Designing a nanobody against a PUA-like domain protein

A tryptophan sat in a loop of the target, beside an aspartate and a glycine, amid a surface rich in charged side chains. The target was a predicted RNA-binding protein from Acidobacteriota containing a PUA-like domain, and the binder was a nanobody. Every structure and every verdict on binding here was computed, and none was measured.

Target sequence: MPYLLKSEPDKYSYDDLLRDGETTWDGIKNNQALIYLRNMKKGEKLVIYHSNVGKAAIGTASVVSNGTDPDDPKTPIVRIKPGKRLKREKTLDDLRNSPLFTDSLLFRQFRLSVVPITDEQYDWLVHG

Starting nanobody: QVQLAESGGGLVQAGGSLRLSCAASGRTDELHEMGWFRQAPGKERDFVAGILWRSSYTYYADSVKGRFTITRDNYKNTLYLQMDSLKPEDTAVYYCKGRTGSIEDSNYGNVWGQGTLVTVSS

In silico complex, binder last:
């Protein structure tokens, strides 16, 4: 199941991810977002979404590993790597006008920074 | 702010070993994660190994697993990279990176050292 990851570009942008090559996706405090992180599998498809400023889906990523710190076993340690920038960014308005996103958690829970998406939604973000 | 200084680089023959050090100073209480990256001539920086600064959790790039070991000394605020079974393809400038805060925190930031050159001759 693909996921959309929100990040504020002033804090951690897609360009930062490309520069780093691989990073730990951490700092998540929301319990529902933590549940989604725990469910991620190696190779899971991701879309990086810039929140707050320049609100848009920017590029793809994938899960490298999902580990557990023995000293803090309830907090998932998810590492990701970048894929490719989207050929065309999909803005928040683009998503609002798409019938694929009519009842999306993206709109119903704006503070949820880890959002499960369907394969069809993923394909539209990447190819549409 | 946090400052990072690498040392321990040098010339070594293939099959040999080196130990890199990265001394952290300044606001080290803000460190959340540290790691090593490397950049070979003409290439982008690649992740090598990382450690959560307040835990025993470590992780490695596939290309170095079983050969490199990342450790830390919290008393000295120093990160180490023990590099064994070195290969010519390990030749690079090695950078220490520190991360303050988490991605969602207001004190999120990245700090890089100046780098230390490792040359592995065949």
């Amino acid at each position: 199941m693909p996921y959309l990851l929100k990040s504020e570009p002033d804090k951690y942008s897609y360009d930062d991810l490309l520069r780093d090559g691989e990073t730990t996706w951490d700092g998540i405090k929301n319990n529902q977002a933590l549940i989604y992180l725990r469910n991620m599998k190696k190779g899971e498809k991701l879309v990086i979404y810039h929140s707050n400023v320049g609100k848009a889906a920017i590029g793809t990523a994938s899960v490298v590993s999902n580990g557990t710190d023995p000293d803090d076993p309830k907090t998932p340690i998810v590492r990701i790597k970048p894929g490719k920038r989207l050929k065309r960014e999909k803005t928040l308005d683009d998503l609002r006008n798409s019938p694929l996103f009519t009842d999306s958690l993206l709109f119903r829970q704006f503070r949820l920074s880890v959002v499960p998406i369907t394969d069809e939604q993923y394909d539209w973000l990447v190819h549409g | 702010q946090v400052q990072l200084a690498e040392s321990g680089g040098g010339l070594v023959q293939a099959g040999g070993s080196l130990r890199l050090s990265c001394a952290a100073s300044g606001r080290t209480d803000e460190l959340h994660e540290m790691g090593w990256f490397r950049q070979a001539p003409g290439k982008e920086r690649d992740f090598v190994a990382g450690i959560l600064w307040r835990s025993s959790y470590t992780y490695y790039a596939d290309s170095v697993k079983g050969r490199f070991t990342i450790t830390r000394d919290n008393y000295k605020n120093t990160l180490y990279l023990q590099m064994d079974s070195l290969k010519p393809e390990d030749t690079a400038v090695y950078y220490c990176k520190g991360r303050t805060g988490s991605i969602e925190d207001s004190n999120y930031g990245n700090v890089w050292g100046q780098g230390t050159l490792v040359t592995v001759s065949s």

Residues were numbered sequentially along each chain, without an antibody numbering scheme. In the starting model, the binder's CDR3 lay against target Trp25, Asp26 and Gly27, its CDR2 met the region from Thr68 to Ile77, and its CDR1 Glu33 formed a salt bridge with target Arg79. Each design was built on the running best and compared with it.

The first design combined Tyr57Trp in CDR2 with Ser102Ile in CDR3 and underperformed in silico. Binder Tyr57 had rested on target Thr68, Asp69 and Ile77, and Ser102 on Asp26 and Gly27. Either larger side chain may have crowded its site, but the variant could not be placed reliably. The start remained the running best.

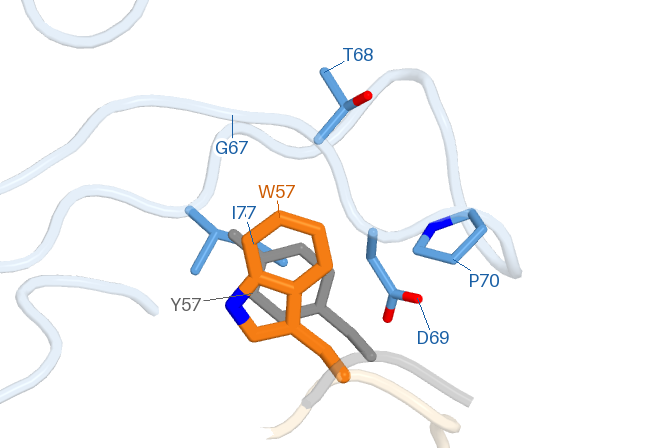
Tyr57Trp near target Thr68, Asp69 and Ile77, with the old side chain gray, the new one orange and target residues blue. Each close-up shows one of several predicted models, with close polar atoms joined by dashes; the text follows the consensus of the predictions, so the two can differ.

The second design carried Tyr57Phe and Tyr59Arg in CDR2, plus Arg99Phe and Ile103Val in CDR3, for a large predicted loss. Binder Tyr59 had hydrogen-bonded to target Arg79, Arg99 had formed a salt bridge with Asp26, and Ile103 had packed against Tyr12 and Trp25. Putting one arginine beside another and removing a charge pair were plausible costs, though no trustworthy pose emerged to check.

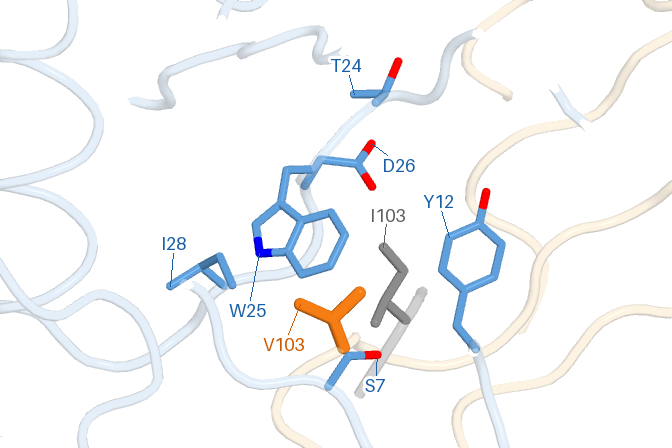
Ile103Val near target Tyr12 and Trp25.

With Arg99Tyr and Ile103Pro, both in CDR3, the third design was far less likely to bind, by the model. Its placement was again uncertain. Tyrosine could not supply a positive charge to target Asp26, and proline may have distorted the loop where it met Tyr12 and Trp25.

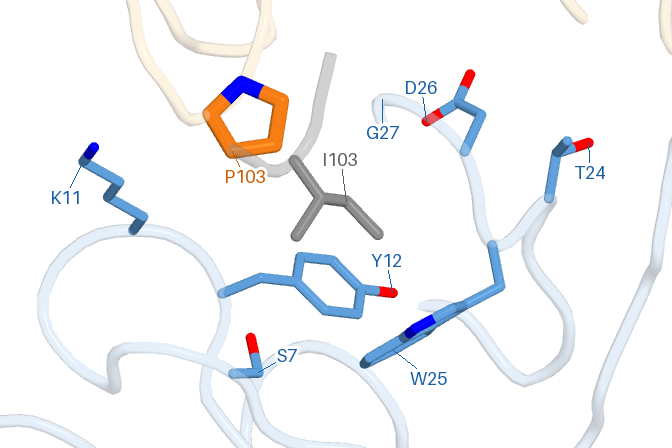
Ile103Pro, laid onto the earlier design's pose, near target Tyr12, Trp25 and Asp26.

Tyr57Lys in CDR2 and Lys97Ser in CDR3, the fourth design, were predicted to diminish binding. They removed the ring that lay on target Thr68, Asp69 and Ile77, and the charge that paired with Asp20. Without a dependable pose, the new contacts were unknown. The start still stood.

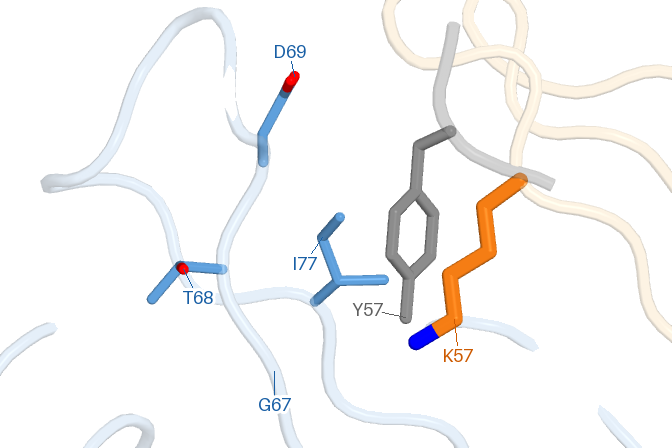
Tyr57Lys near target Thr68, Asp69 and Ile77.

The fifth design made Ser102Thr and Glu104Gln in CDR3 and outperformed the start in silico. Binder Thr102 packed on target Asp26 and Gly27 as serine had. Gln104 kept the contact with Gly27 but lacked the glutamate's packing on Ile28 and its hydrogen bonds to Lys11 and Ser113. Binder Arg99 gained a hydrogen bond to the backbone of target Thr24. Threonine's extra methyl, or less negative charge near Asp26, may have helped, but the contacts did not settle it. This became the running best.

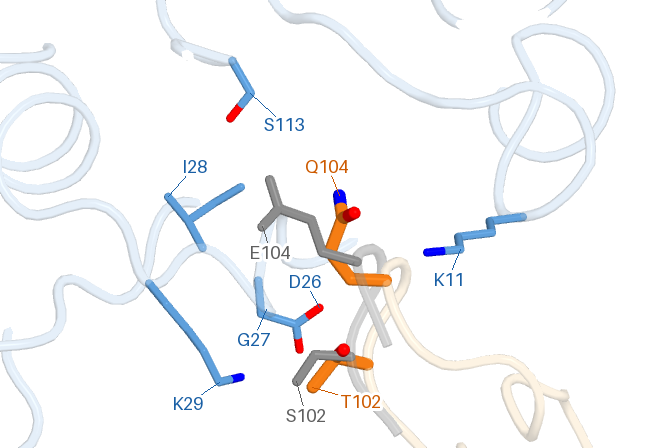
Glu104Gln and Ser102Thr near target Asp26, Gly27 and Ile28.

The sixth design brought Asp29Ser in CDR1, Ser56Gly in CDR2, and Ser106Pro and Tyr108Arg in CDR3, for a predicted gain. Binder Tyr108 had packed on target Tyr12 and hydrogen-bonded to Asp20. Arginine instead formed a salt bridge with Asp16 and a hydrogen bond to the Lys11 backbone. The other new residues made no lasting contact, though proline may have stiffened the loop. No single replacement could be credited, and all four were carried forward.

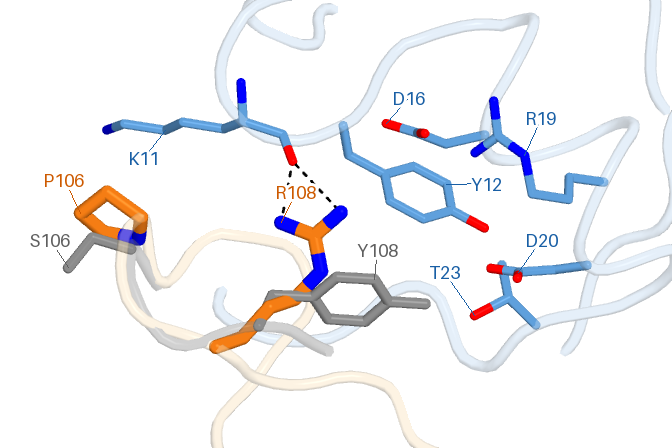
Tyr108Arg and Ser106Pro near target Lys11, Tyr12, Asp16 and Asp20.

In the seventh design, Gly56Ser and Tyr57Ile in CDR2 joined Thr102Ser and Gln104Tyr in CDR3, and were predicted to diminish binding sharply. Binder Tyr104 made new hydrogen bonds to target Trp25 and the Lys6 backbone, while Ser56 stayed clear of the target. However, Ile57 touched only Asp69, where tyrosine had also covered Thr68, Pro70 and Ile77. Ser102 lost target Gly27, and binder His32 lost its hydrogen bond to Asp26. The new bonds apparently could not offset these losses, and the sixth design stayed ahead.

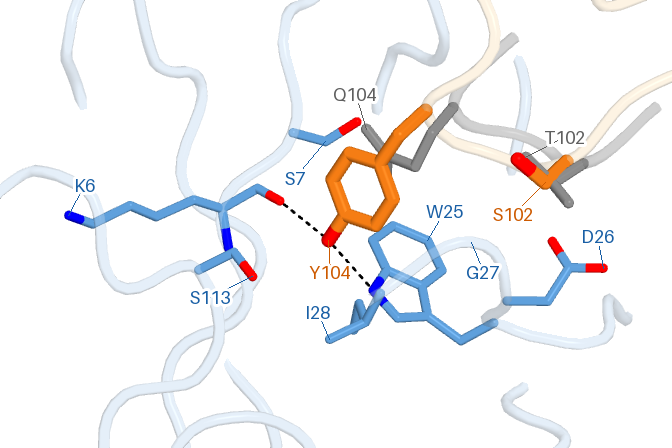
Gln104Tyr and Thr102Ser near target Lys6, Trp25, Asp26 and Gly27.

Leu52Met in CDR2 and Pro106Gly in CDR3 left the eighth design less likely to bind, by the model. Methionine packed on target Ile77 just as leucine had, and glycine only grazed Lys11. Nearby, binder Arg108 let go of target Lys11 and Asp16, perhaps because glycine loosened the loop. Neither replacement was kept.

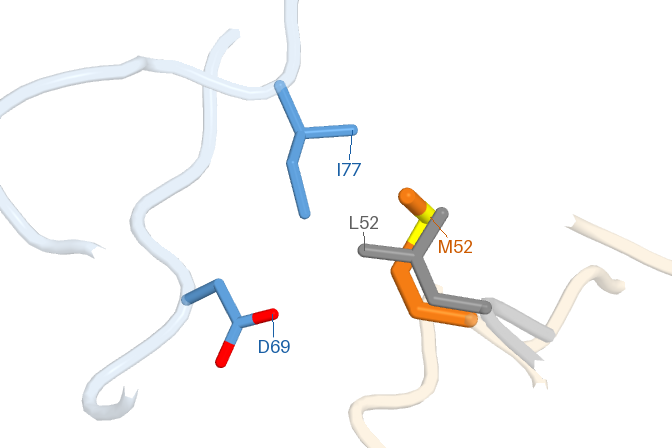
Leu52Met near target Asp69 and Ile77.

The ninth design introduced Thr100Gln and Asn107Gly in CDR3, which were predicted to boost binding. Neither position held a steady contact before or after, so the effect was probably indirect, through loop shape. Binder Gln104 gained a backbone hydrogen bond to target Lys11, Pro106 packed on that lysine, and Asn110 hydrogen-bonded to Asp20. Binder Glu33 also no longer sat close to the like-charged target Asp26. Arg108 lost its bonds to Lys11 and Asp16, suggesting that these were dispensable. This design became the running best.

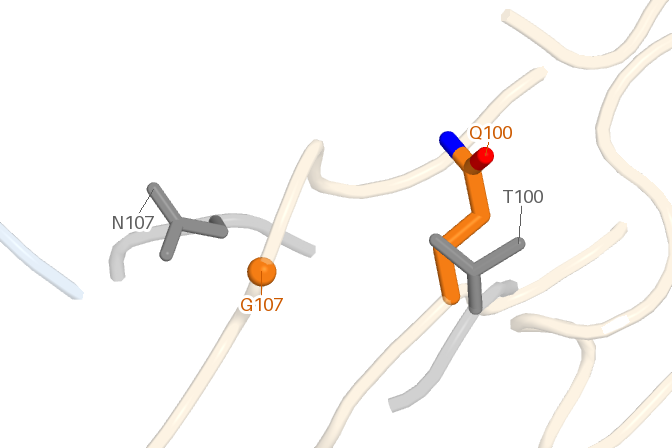
Thr100Gln and Asn107Gly, with no target residue close enough to be drawn.

Tyr57Lys and Tyr59Trp, both in CDR2, gave the tenth design a large predicted loss. Binder Trp59 preserved the packing on target Ile77 and Arg79. Lys57 still lay along Thr68, Pro70 and Ile77, but lost the tyrosine's hydrogen bond to the Thr68 backbone and, despite its positive charge, the contact with Asp69. Binder Glu33 again approached target Asp26. The contacts suggested that a flexible chain was a poor substitute for the ring, although tryptophan may have shared the blame.

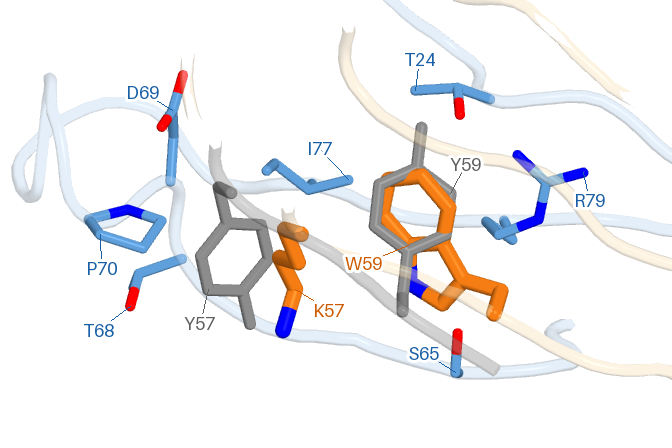
Tyr57Lys and Tyr59Trp near target Thr68, Pro70, Ile77 and Arg79.

The eleventh design, with Leu52Gln in CDR2 and Pro106Ser in CDR3, underperformed the ninth in silico. Glutamine still reached target Ile77, but a polar amide probably suited that hydrophobic side chain less well. Serine merely brushed target Asp10 and Lys11, and binder Gln104 lost its backbone bond to Lys11. A new hydrogen bond from binder Arg99 to target Thr23 was apparently not enough to compensate.

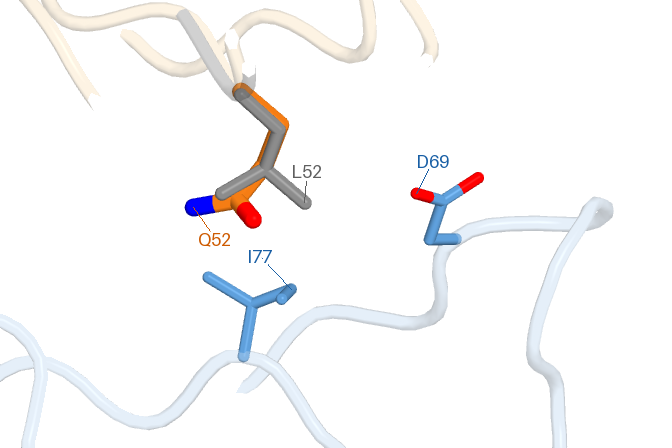
Leu52Gln near target Asp69 and Ile77.

Thr102Ser and Pro106Ser restored two starting residues of CDR3 in the twelfth design, which was far less likely to bind, by the model. Binder Ser102 kept target Asp26 but lost Gly27, and Ser106 no longer rested on Lys11. Glycine leaves its backbone exposed, and threonine's methyl may have helped cover it. The eleventh design had also carried Pro106Ser with a smaller predicted loss, which hinted that position 102 mattered.

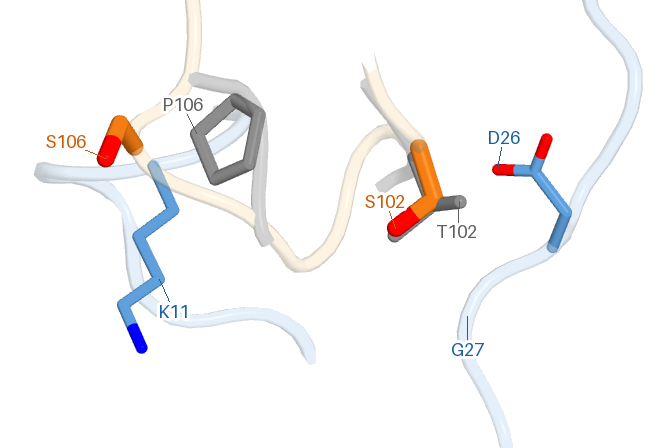
Thr102Ser and Pro106Ser near target Lys11, Asp26 and Gly27.

The thirteenth design combined Leu52Phe, Ser55Thr and Tyr57Glu in CDR2 with Thr102Asn in CDR3, and heavily underperformed in silico. Binder Phe52 and Asn102 kept their predecessors' partners, but Thr55 lost the hydrogen bond to target Asp69. Glu57 touched only Pro70, plausibly repelled by the target's Asp69 and Asp71. Hydrogen bonds from binder His32 to target Asp26 and from Gln104 to Lys11 also disappeared.

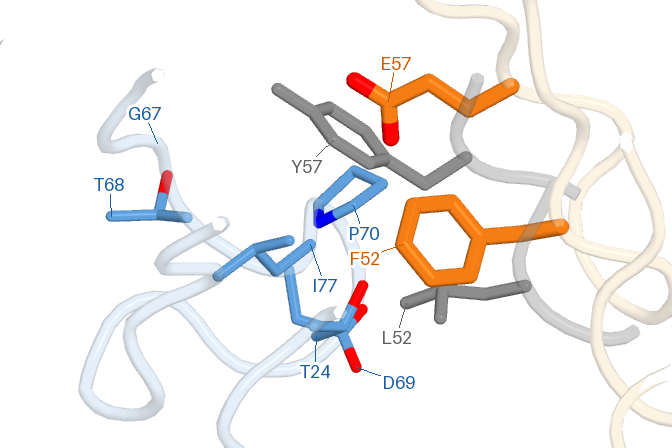
Tyr57Glu and Leu52Phe near target Asp69, Pro70 and Ile77.

A predicted loss followed Tyr57Met in CDR2 and Gln104His in CDR3, the fourteenth design. Histidine reproduced the glutamine's contacts with target Lys11, Gly27 and Ile28. Methionine kept much of the tyrosine's packing and added target Gly67, but gave up Asp69 and the hydrogen bond to Thr68, making position 57 the likelier cause. The ninth design remained the running best.

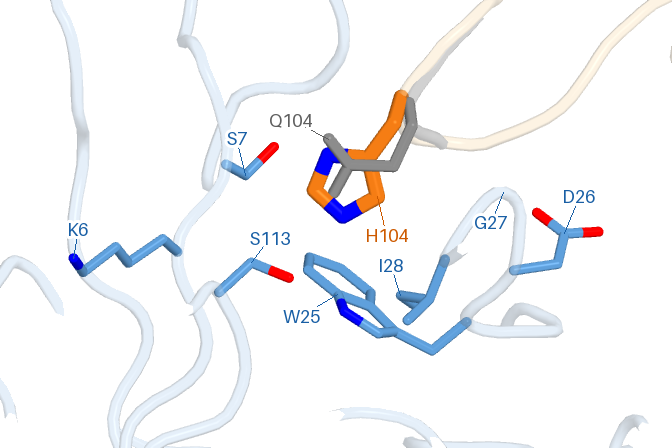
Gln104His near target Gly27 and Ile28.

The fifteenth design paired Tyr57Phe in CDR2 with Thr102Ser in CDR3, and was predicted to diminish binding greatly. Phenylalanine kept all the ring's packing partners but, lacking a hydroxyl, lost the bond to the target's Thr68 backbone. Serine again lost target Gly27, and binder Glu33 neared Asp26, while Tyr59 gained a hydrogen bond to Thr24. The replacements removed just a hydroxyl and a methyl, and their effects could not be separated.

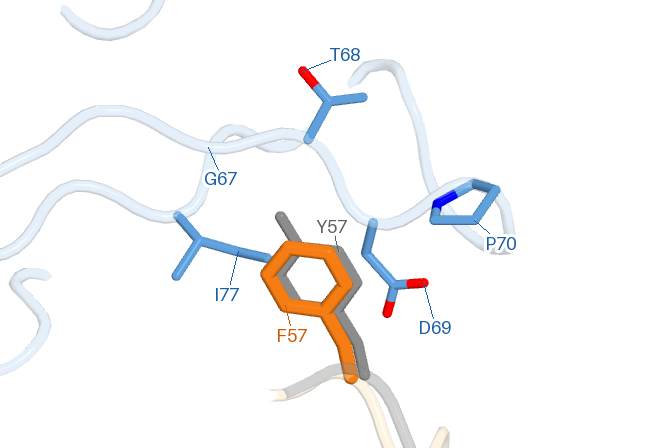
Tyr57Phe near target Thr68, Asp69, Pro70 and Ile77.

The ninth design was the best overall and was predicted to bind far better than the start, with a confidently modelled interface. It carried Asp29Ser, Ser56Gly, Thr100Gln, Ser102Thr, Glu104Gln, Ser106Pro, Asn107Gly and Tyr108Arg.

Final nanobody: QVQLAESGGGLVQAGGSLRLSCAASGRTSELHEMGWFRQAPGKERDFVAGILWRSGYTYYADSVKGRFTITRDNYKNTLYLQMDSLKPEDTAVYYCKGRQGTIQDPGRGNVWGQGTLVTVSS

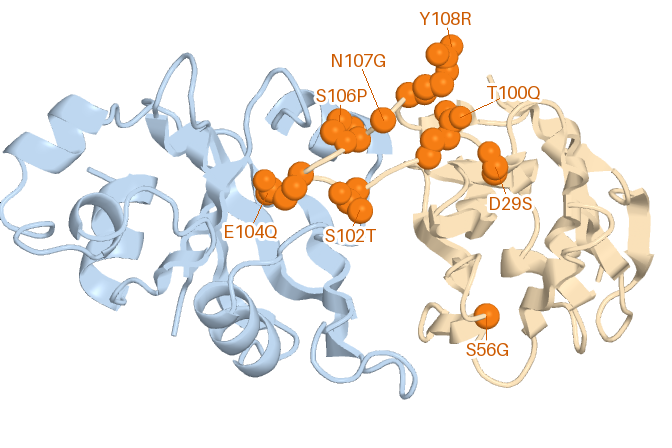
The whole final complex, with the target pale blue, the binder pale orange and side chains that differ from the start as orange spheres.

Since replacements always came in groups, the preferences at single positions remained inferences. Around the target's Trp25 loop, the predictions favored binder Ile103 against Tyr12 and Trp25, Thr102 over Asp26 and Gly27, and a neutral Gln104 beside Gly27 and Ile28. They favored Pro106 against target Lys11, with Gly107 next to it. Around target Ile77, they favored Leu52, Tyr59 and especially Tyr57, whose ring and hydroxyl together suited the stretch from Thr68 to Pro70, with Ser55 bonding to Asp69.

The favored interface also matched charges, pairing binder Lys97 with target Asp20, Arg99 with Asp26, Glu33 with Arg79 and framework Asp62 with Lys42, while His32 hydrogen-bonded to Asp26. The predictions argued against replacing Tyr57, trimming Thr102 back to serine, giving up Pro106, removing the positive charges at 97 and 99, or bringing acidic side chains close to the target's aspartates.